An antibody Fv against an HMA domain-containing protein

The surface of the HMA domain-containing protein covered by this antibody comprised one face of a helix, the loop leading into it and the neighbouring strand. All structures and outcomes described here came from computation, and none was checked by experiment. Residues are numbered sequentially along each chain.

Target: MQNTLNLSVTGMHCGSCVRRVTTALEAVPGVQVQSVEVGLAHVAFDPDKATPQEIAASINRIGFQASIQ

Starting antibody: VH: QVQLVQSGAEVKKPGASVKLSCKASGYGFTDLFMHWVRQAPGQSLEWLGWISPSGRLAQYSQKFQDRVTITRDTSARTSYMELSSLRSGDTAVYFCARIDRENPSIPLYYWGKGTLVTVSS VL: DIQMTQSPDSLAVSLGERATINCKSSQSLYDSNTNNYDLAWYQQKPGQPPKVLIYWASTRASGVPDRFSASGSGTDFTLTISSLQAADVAVYYCHQDYSQPQTFGQGTKVEIK

The two are predicted to dock like this:
Amino acid sequence: MQNTLNLSVTGMHCGSCVRRVTTALEAVPGVQVQSVEVGLAHVAFDPDKATPQEIAASINRIGFQASIQ
Amino acid sequence: QVQLVQSGAEVKKPGASVKLSCKASGYGFTDLFMHWVRQAPGQSLEWLGWISPSGRLAQYSQKFQDRVTITRDTSARTSYMELSSLRSGDTAVYFCARIDRENPSIPLYYWGKGTLVTVSS
Amino acid sequence: DIQMTQSPDSLAVSLGERATINCKSSQSLYDSNTNNYDLAWYQQKPGQPPKVLIYWASTRASGVPDRFSASGSGTDFTLTISSLQAADVAVYYCHQDYSQPQTFGQGTKVEIK
């Protein structure tokens, strides 16, 4: 079963930010990154492997501020 | 040492497609974005896009979005760039490039030698 | 897209003299995540891929001679070669990775006078 999640991400201003957030999200087991733009991330995830809070935390750990939408 | 080994030169007719490869060799050369950049003869560099380490997400320059596809095969350490609907303006050297894992703040540090694609009628 | 405009298009400089290349971006390149400018300088010799010289507007990449220096802020950036050597004959490009698509200046060809 795969769920979707939209995250609002503050602190992203640049192309390297998009790549850094993509890297962080791709490292979360059970997460498939669908898109990352300045200010917004969209993922699919397996709820048996990841929670929305864990996914947001992966972005926060690299210095951004993710909010579940 | 890290090396990006690119496929050989191609000659194509307008309307055709081309698929180029870029194979990474060397210690620790996994899990990094691969970028593709081209340069027409006598002109500047033009970024085409990148493929993420997993190969699941690519982003492209808007100019090429309709015609370019960048993929990777992580087990083969190879990225591919396919450009369709070729025209004479696509004649260029096509490079793959990536950062240095040891100093990721430096932008595109390792470059392939480039692949010349010639589009002529 | 961010336009990167270099000046001059070509420059002839005597050996041992100073070469100065300017680059202007169409908007600020300041990245608050790194507190640096996402501006780099590349050198390209004929038949070779580009080689990064400077990143973050002013930081020399590893192995780059100290005769290469760079400065700038906001939208205005400068690359300086303090004492030109024969090995410095190349085309020089400024580059931004502040926003996608990444873009390069049109290039400045540096020759020996």
């Amino acid at each position: 079963m795969q769920n979707t999640l939209n995250l609002s991400v503050t602190g992203m201003h640049c192309g390297s930010c998009v790549r850094r957030v993509t890297t962080a999200l791709e490292a979360v087991p059970g997460v498939q990154v669908q898109s990352v733009e300045v200010g917004l991330a969209h993922v699919a995830f397996d709820p048996d492997k990841a929670t929305p809070q864990e996914i947001a935390a992966s972005i926060n750990r690299i210095g951004f501020q993710a909010s579940i939408q | 040492q890290v090396q990006l080994v690119q496929s050989g030169a191609e000659v194509k007719k307008p309307g055709a497609s081309v698929k180029l490869s870029c194979k990474a060799s060397g210690y620790g050369f996994t899990d990094l974005f691969m970028h593709w950049v081209r340069q027409a003869p006598g002109q500047s560099l033009e970024w085409l896009g990148w493929i993420s380490p997993s190969g699941r997400l690519a982003q492209y320059s808007q100019k090429f979005q309709d015609r370019v596809t960048i993929t990777r095969d992580t087990s083969a350490r190879t990225s591919y760039m396919e450009l369709s609907s070729l025209r004479s303006g696509d004649t260029a050297v096509y490079f793959c490039a990536r950062i240095d894992r040891e100093n990721p703040s430096i932008p595109l540090y390792y470059w392939g030698k480039g692949t010349l694609v010639t589009v002529s009628s | 897209d961010i336009q990167m405009t270099q000046s001059p298009d070509s420059l002839a400089v005597s050996l041992g003299e100073r070469a100065t290349i300017n680059c202007k971006s169409s908007q600020s390149l300041y990245d608050s995540n790194t507190n640096n400018y996402d501006l780099a300088w590349y050198q390209q010799k004929p038949g070779q891929p580009p080689k990064v010289l400077i990143y973050w507007a002013s930081t020399r990449a590893s192995g780059v001679p100290d005769r290469f220096s760079a400065s700038g802020s906001g939208t205005d950036f400068t690359l300086t070669i303090s004492s030109l050597q024969a090995a410095d004959v190349a085309v020089y490009y400024c580059h931004q990775d502040y926003s996608q698509p990444q873009t390069f200046g049109q290039g400045t060809k540096v020759e020996i006078k």

At the outset, heavy-chain Phe33, His35 and Trp50 surrounded Arg19 of the target helix, which formed a salt bridge with light-chain Asp97. Heavy-chain Ser52 and Ser54 hydrogen-bonded to target Glu26, while the light chain covered the loop around target His13 and Cys14. Each step mutated the working design, the best found up to that point.

The first step put tryptophan in place of heavy-chain Phe33 (CDR-H1) and asparagine in place of heavy-chain Gln59 (CDR-H2), and predicted affinity was far lower. Phe33 had lain against target Arg19 and Thr22, and Gln59 had hydrogen-bonded to the backbone of target Val36. The variant could not be placed reliably on the target, leaving the cause unresolved, and was discarded.

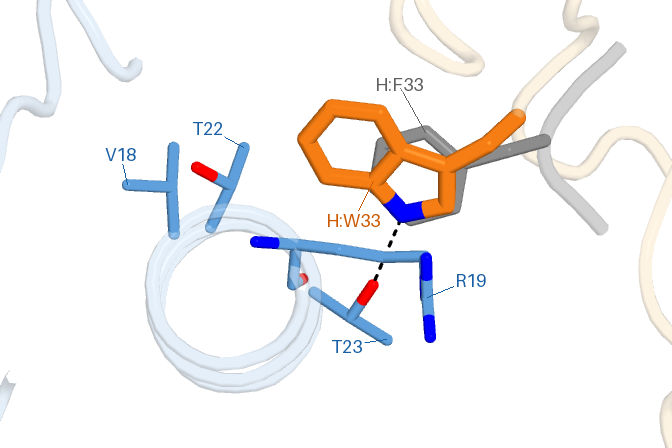
Tryptophan (orange) in place of heavy-chain Phe33 (gray), with target Val18, Arg19, Thr22 and Thr23 in blue. Only one of the repeated predictions is pictured each time, with dashes for its possible hydrogen bonds; only those that persist from model to model count as bonds in the text.

Threonines in place of heavy-chain Ser54 and Leu57, both in CDR-H2, were predicted to be beneficial and entered the working design. Thr54 kept a hydrogen bond to target Glu26 and added packing. Whereas Leu57 had only grazed the surface, Thr57 rested on target Thr22 and Val33 and bonded to Glu26 through backbone and side chain. Threonine, with both a methyl and a hydroxyl group, probably suited this partly nonpolar, partly charged patch.

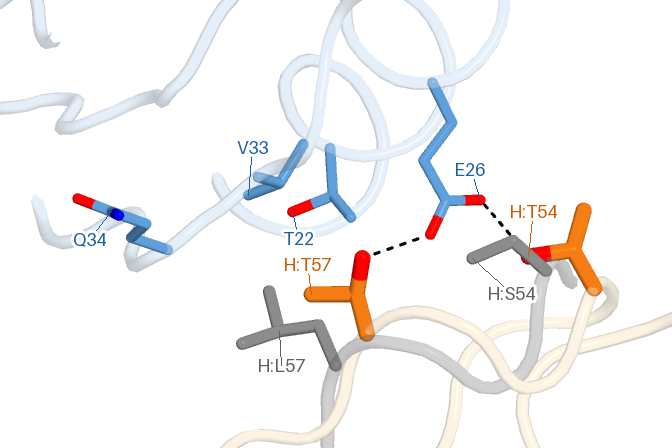
Threonines in place of heavy-chain Ser54 and Leu57, beside target Thr22, Glu26 and Val33.

With aspartate in place of heavy-chain Ser105 and leucine in place of heavy-chain Ile106, the antibody was predicted to bind more tightly, and both mutations were kept. Neither CDR-H3 position touched the target consistently, before or after. Hydrogen bonds shifted between the light chain and the target loop, but offered no clear explanation.

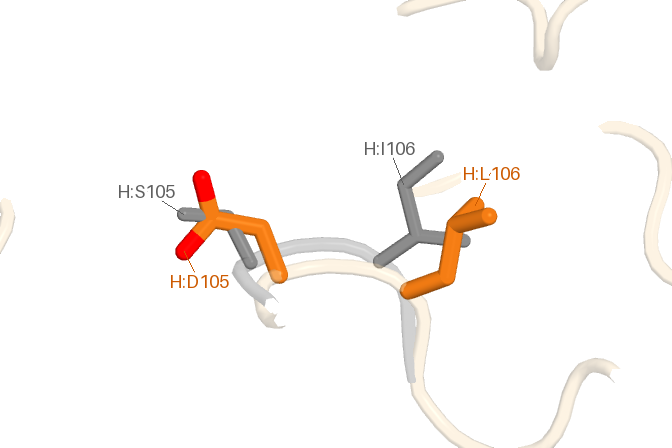
Aspartate in place of heavy-chain Ser105 and leucine in place of heavy-chain Ile106.

Leucine in place of light-chain Gln100, in CDR-L3, weakened the modelled interaction and was not retained. The glutamine had brushed target Val18, Arg19 and Val36, whereas leucine brushed only Val18, and heavy-chain His35 lost contact with Arg19. A polar amide may have been the better neighbour for the arginine, although such faint contacts were thin evidence.

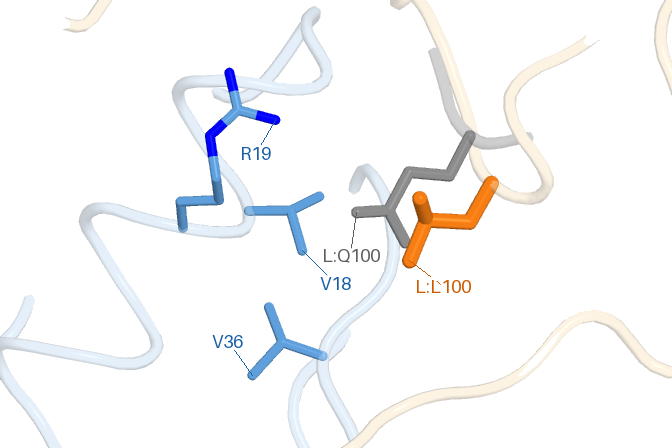
Leucine in place of light-chain Gln100, near target Val18, Arg19 and Val36.

The next step combined glutamine in place of heavy-chain Arg56 (CDR-H2) with leucine in place of light-chain Gln100, and was far inferior by the score. The hydrogen bond from position 56 moved from the backbone of target Glu26 to that of Val33, and Leu100 met target Gly15. Heavy-chain Trp50 traded target Thr22 for Gly15 and Val18, suggesting a wider rearrangement. The pair was dropped.

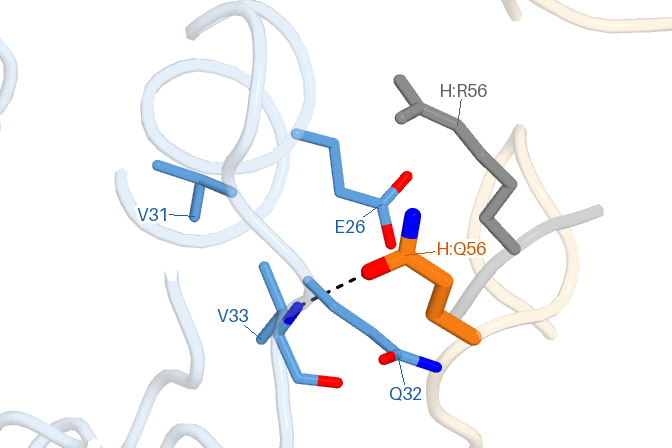
Glutamine in place of heavy-chain Arg56, with target Glu26, Val31, Gln32 and Val33.

Leucine in place of heavy-chain Thr57, a return to the starting residue, was predicted to be deleterious. It lay against target Thr22 and Val36 but made no hydrogen bond to target Glu26, and heavy-chain Arg56 also let go of that glutamate. In this setting the threonine hydroxyl appeared to help organize the loop around Glu26, and Thr57 stayed.

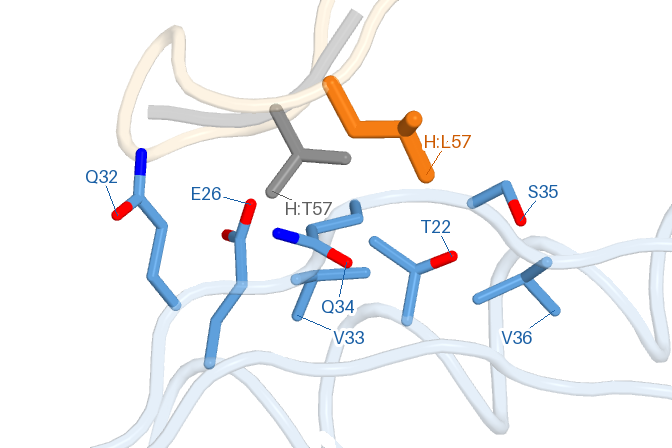
Leucine in place of heavy-chain Thr57, among target Thr22, Glu26, Val33 and Val36.

Leucines in place of both heavy-chain Thr57 and light-chain Gln100 gave a much lower predicted affinity. Leu57 kept only the packing against target Thr22, losing Val33 and Glu26, while Leu100 settled against target Gly15. The costs seen separately seemed to accumulate, and the working design was unchanged.

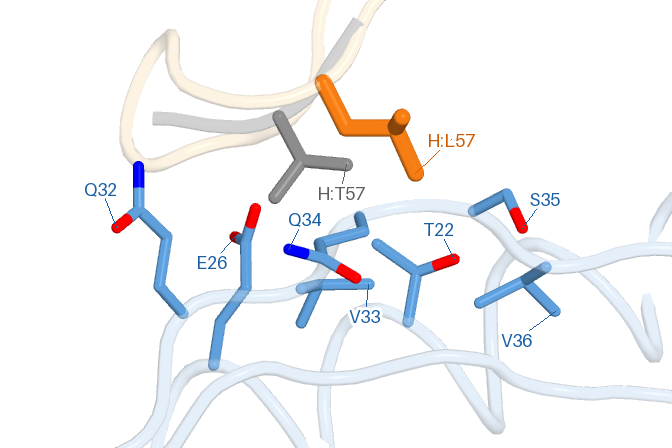
Leucine in place of heavy-chain Thr57, with target Thr22, Glu26 and Gln32 through Val36.

Carrying only glutamine in place of heavy-chain Arg56, the antibody was predicted to bind more weakly. Gln56 touched target Glu26 and Gln32, but again bonded to the backbone of Val33 instead of Glu26. Heavy-chain Gln59 lost its packing against target Val36, and light-chain Asp97 its backbone bond to target Gly15. Arginine, whose length and positive charge may have suited this arrangement near the glutamate, was retained.

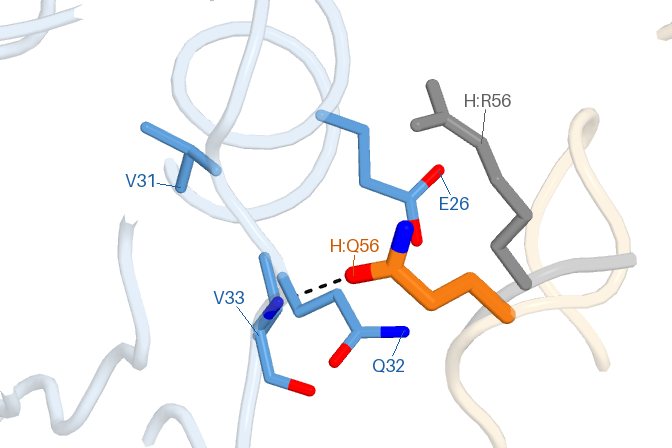
Glutamine in place of heavy-chain Arg56, beside target Glu26, Gln32 and Val33.

Asparagine in place of light-chain Asp31, in CDR-L1, was predicted to be neutral and was not adopted. Both side chains rested against target Cys14, so the charge seemed dispensable. Heavy-chain Pro104 gained contacts with target Arg19 and Arg20, and heavy-chain Asp105 with target Ser16, while others were lost elsewhere.

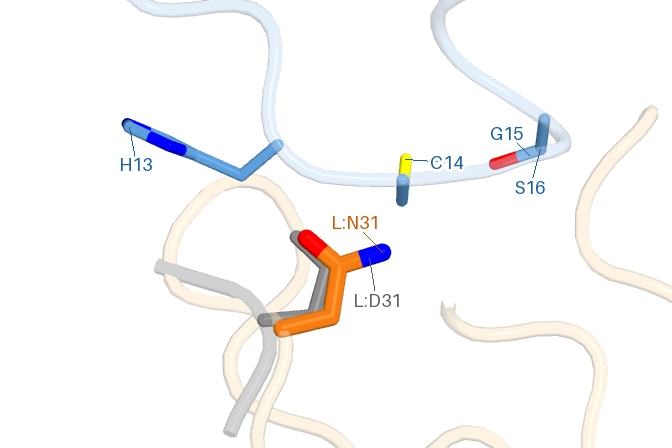
Asparagine in place of light-chain Asp31, with target His13, Cys14, Gly15 and Ser16.

Glutamine in place of heavy-chain Arg56, together with leucine in place of heavy-chain Thr57, left predicted affinity about the same. Both positions lost target Glu26, with Gln56 bonding to the backbone of target Val33 and Leu57 lying on target Thr22 and Val36. New backbone hydrogen bonds, from heavy-chain Thr54 to target Glu26 and heavy-chain Pro104 to target Arg19, may have compensated. The pair was not kept, but showed that individual penalties need not add up.

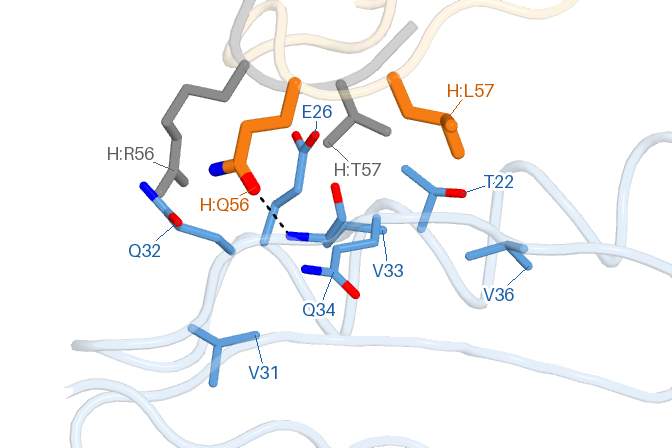
Glutamine and leucine in place of heavy-chain Arg56 and Thr57, near target Thr22, Glu26, Val33 and Val36.

Isoleucine in place of heavy-chain His35 (CDR-H1) and asparagine in place of light-chain Tyr98 (CDR-L3) were jointly predicted to be neutral. Position 35 lost contact with target Arg19, and position 98 exchanged packing against target His13 for a backbone hydrogen bond to Gly15. Neither ring appeared essential, though opposing effects could have cancelled. The working design stood.

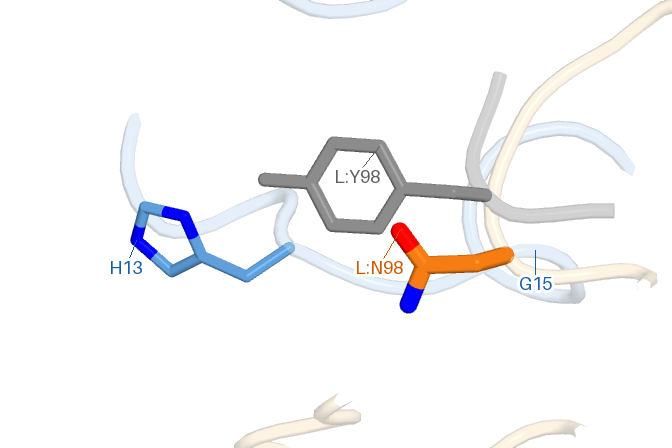
Asparagine in place of light-chain Tyr98, beside target His13 and Gly15.

With serine in place of heavy-chain Phe33 and asparagine in place of heavy-chain Thr57, the modelled interaction became much weaker. Asn57 preserved most of the threonine's contacts, apart from the backbone bond to target Glu26, but the small serine no longer reached target Arg19 or Thr22. Loss of the aromatic ring was a plausible cause, although it was not tested alone. Both mutations were set aside.

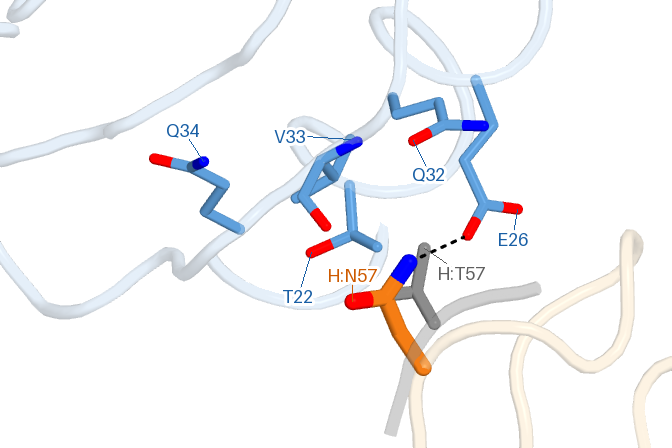
Asparagine in place of heavy-chain Thr57, with target Thr22, Glu26 and Val33.

Tryptophan in place of heavy-chain Gln59 gave a higher predicted affinity and joined the working design. Glutamine had engaged target Val36, whereas tryptophan lay against target Glu37 and hydrogen-bonded to it. The indole probably suited this strand by offering a broad face along with an NH donor. CDR-H3 also gained contacts with target Ser16, Arg19 and Arg20, though the same ones had appeared in a neutral step.

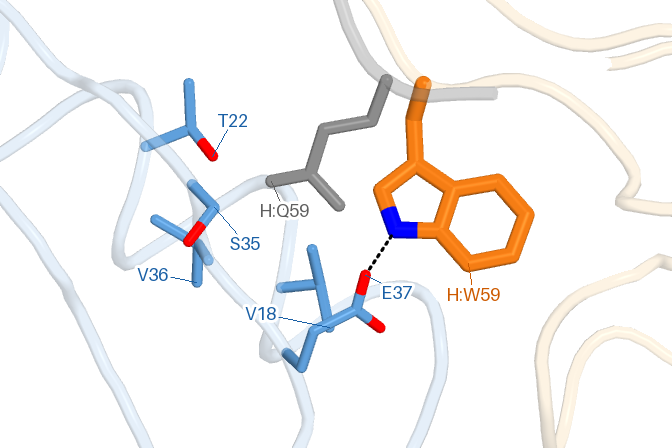
Tryptophan in place of heavy-chain Gln59, near target Val18, Val36 and Glu37.

Glutamate in place of heavy-chain Trp50 and phenylalanine in place of heavy-chain Thr57 made a design far inferior by the score, which was abandoned. No dependable binding geometry emerged. Removing the CDR-H2 indole from target Arg19 and Thr22, or replacing a hydroxyl with a bulky ring beside target Glu26, could each have contributed.

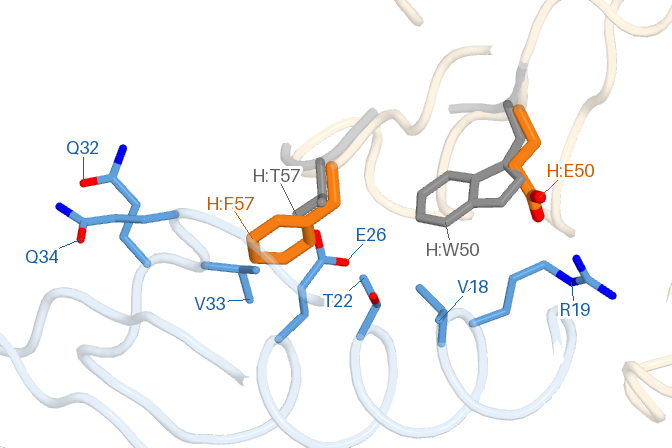
Glutamate and phenylalanine in place of heavy-chain Trp50 and Thr57, overlaid on the working design's pose with target Arg19, Thr22, Glu26 and Val33.

With arginine in place of light-chain Asn33 (CDR-L1) and histidine in place of light-chain Tyr98, the antibody was predicted to bind more tightly, and both were kept. Position 33 left target Gly11 and His13 to lie against Cys14 and Arg20, while position 98 lost its backbone bond to target Gly15. The new packing may have outweighed repulsion between the arginines, but the contacts did not clearly explain the gain, and neither mutation could be credited alone.

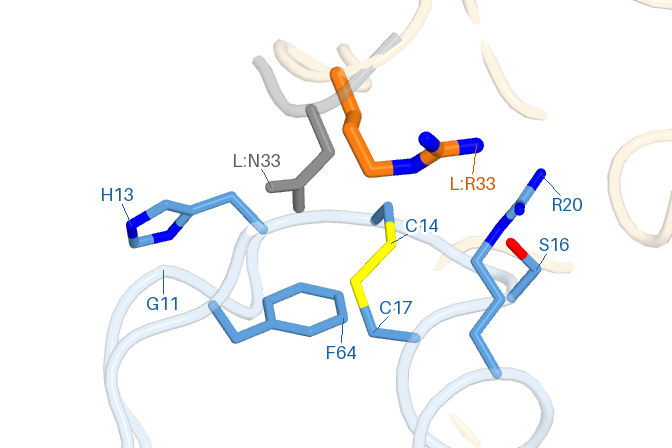
Arginine in place of light-chain Asn33, among target Gly11, His13, Cys14 and Arg20.

This design was the best overall, with a confidently modelled interface and a predicted affinity far higher than at the start. It carried heavy-chain Thr54, Thr57, Trp59, Asp105 and Leu106, and light-chain Arg33 and His98.

Final antibody: VH: QVQLVQSGAEVKKPGASVKLSCKASGYGFTDLFMHWVRQAPGQSLEWLGWISPTGRTAWYSQKFQDRVTITRDTSARTSYMELSSLRSGDTAVYFCARIDRENPDLPLYYWGKGTLVTVSS VL: DIQMTQSPDSLAVSLGERATINCKSSQSLYDSRTNNYDLAWYQQKPGQPPKVLIYWASTRASGVPDRFSASGSGTDFTLTISSLQAADVAVYYCHQDHSQPQTFGQGTKVEIK

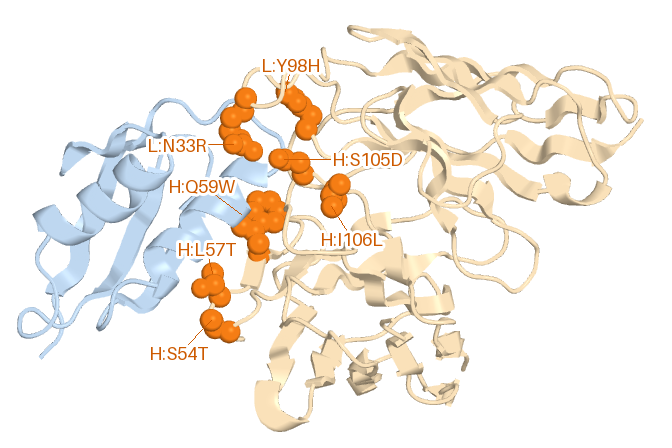
The final complex, with the target pale blue, the antibody pale orange and the mutated side chains as orange spheres.

The predictions favored a binder that surrounded target Arg19 with aromatic side chains, notably heavy-chain Phe33 and Trp50, and supplied it with polar partners: an acid at light-chain 97 and a glutamine at light-chain 100, which hydrogen-bonded to it in the final model. Around target Glu26 they favored small hydroxyl residues at heavy-chain 52, 54 and 57 with arginine at 56, although glutamine at 56 and leucine at 57 were tolerated as a pair. Target Glu37 was best met by tryptophan at heavy-chain 59. Aspartate at heavy-chain 105, which ultimately formed a salt bridge with target Arg20, and arginine at light-chain 33 were supported only as members of pairs.

Light-chain 31 and 98 and heavy-chain 35 appeared more permissive. The changes to avoid, by these predictions, were leucine at light-chain 100, glutamine at heavy-chain 56 or leucine at 57 without the other, and combinations that replaced heavy-chain Phe33 or Trp50.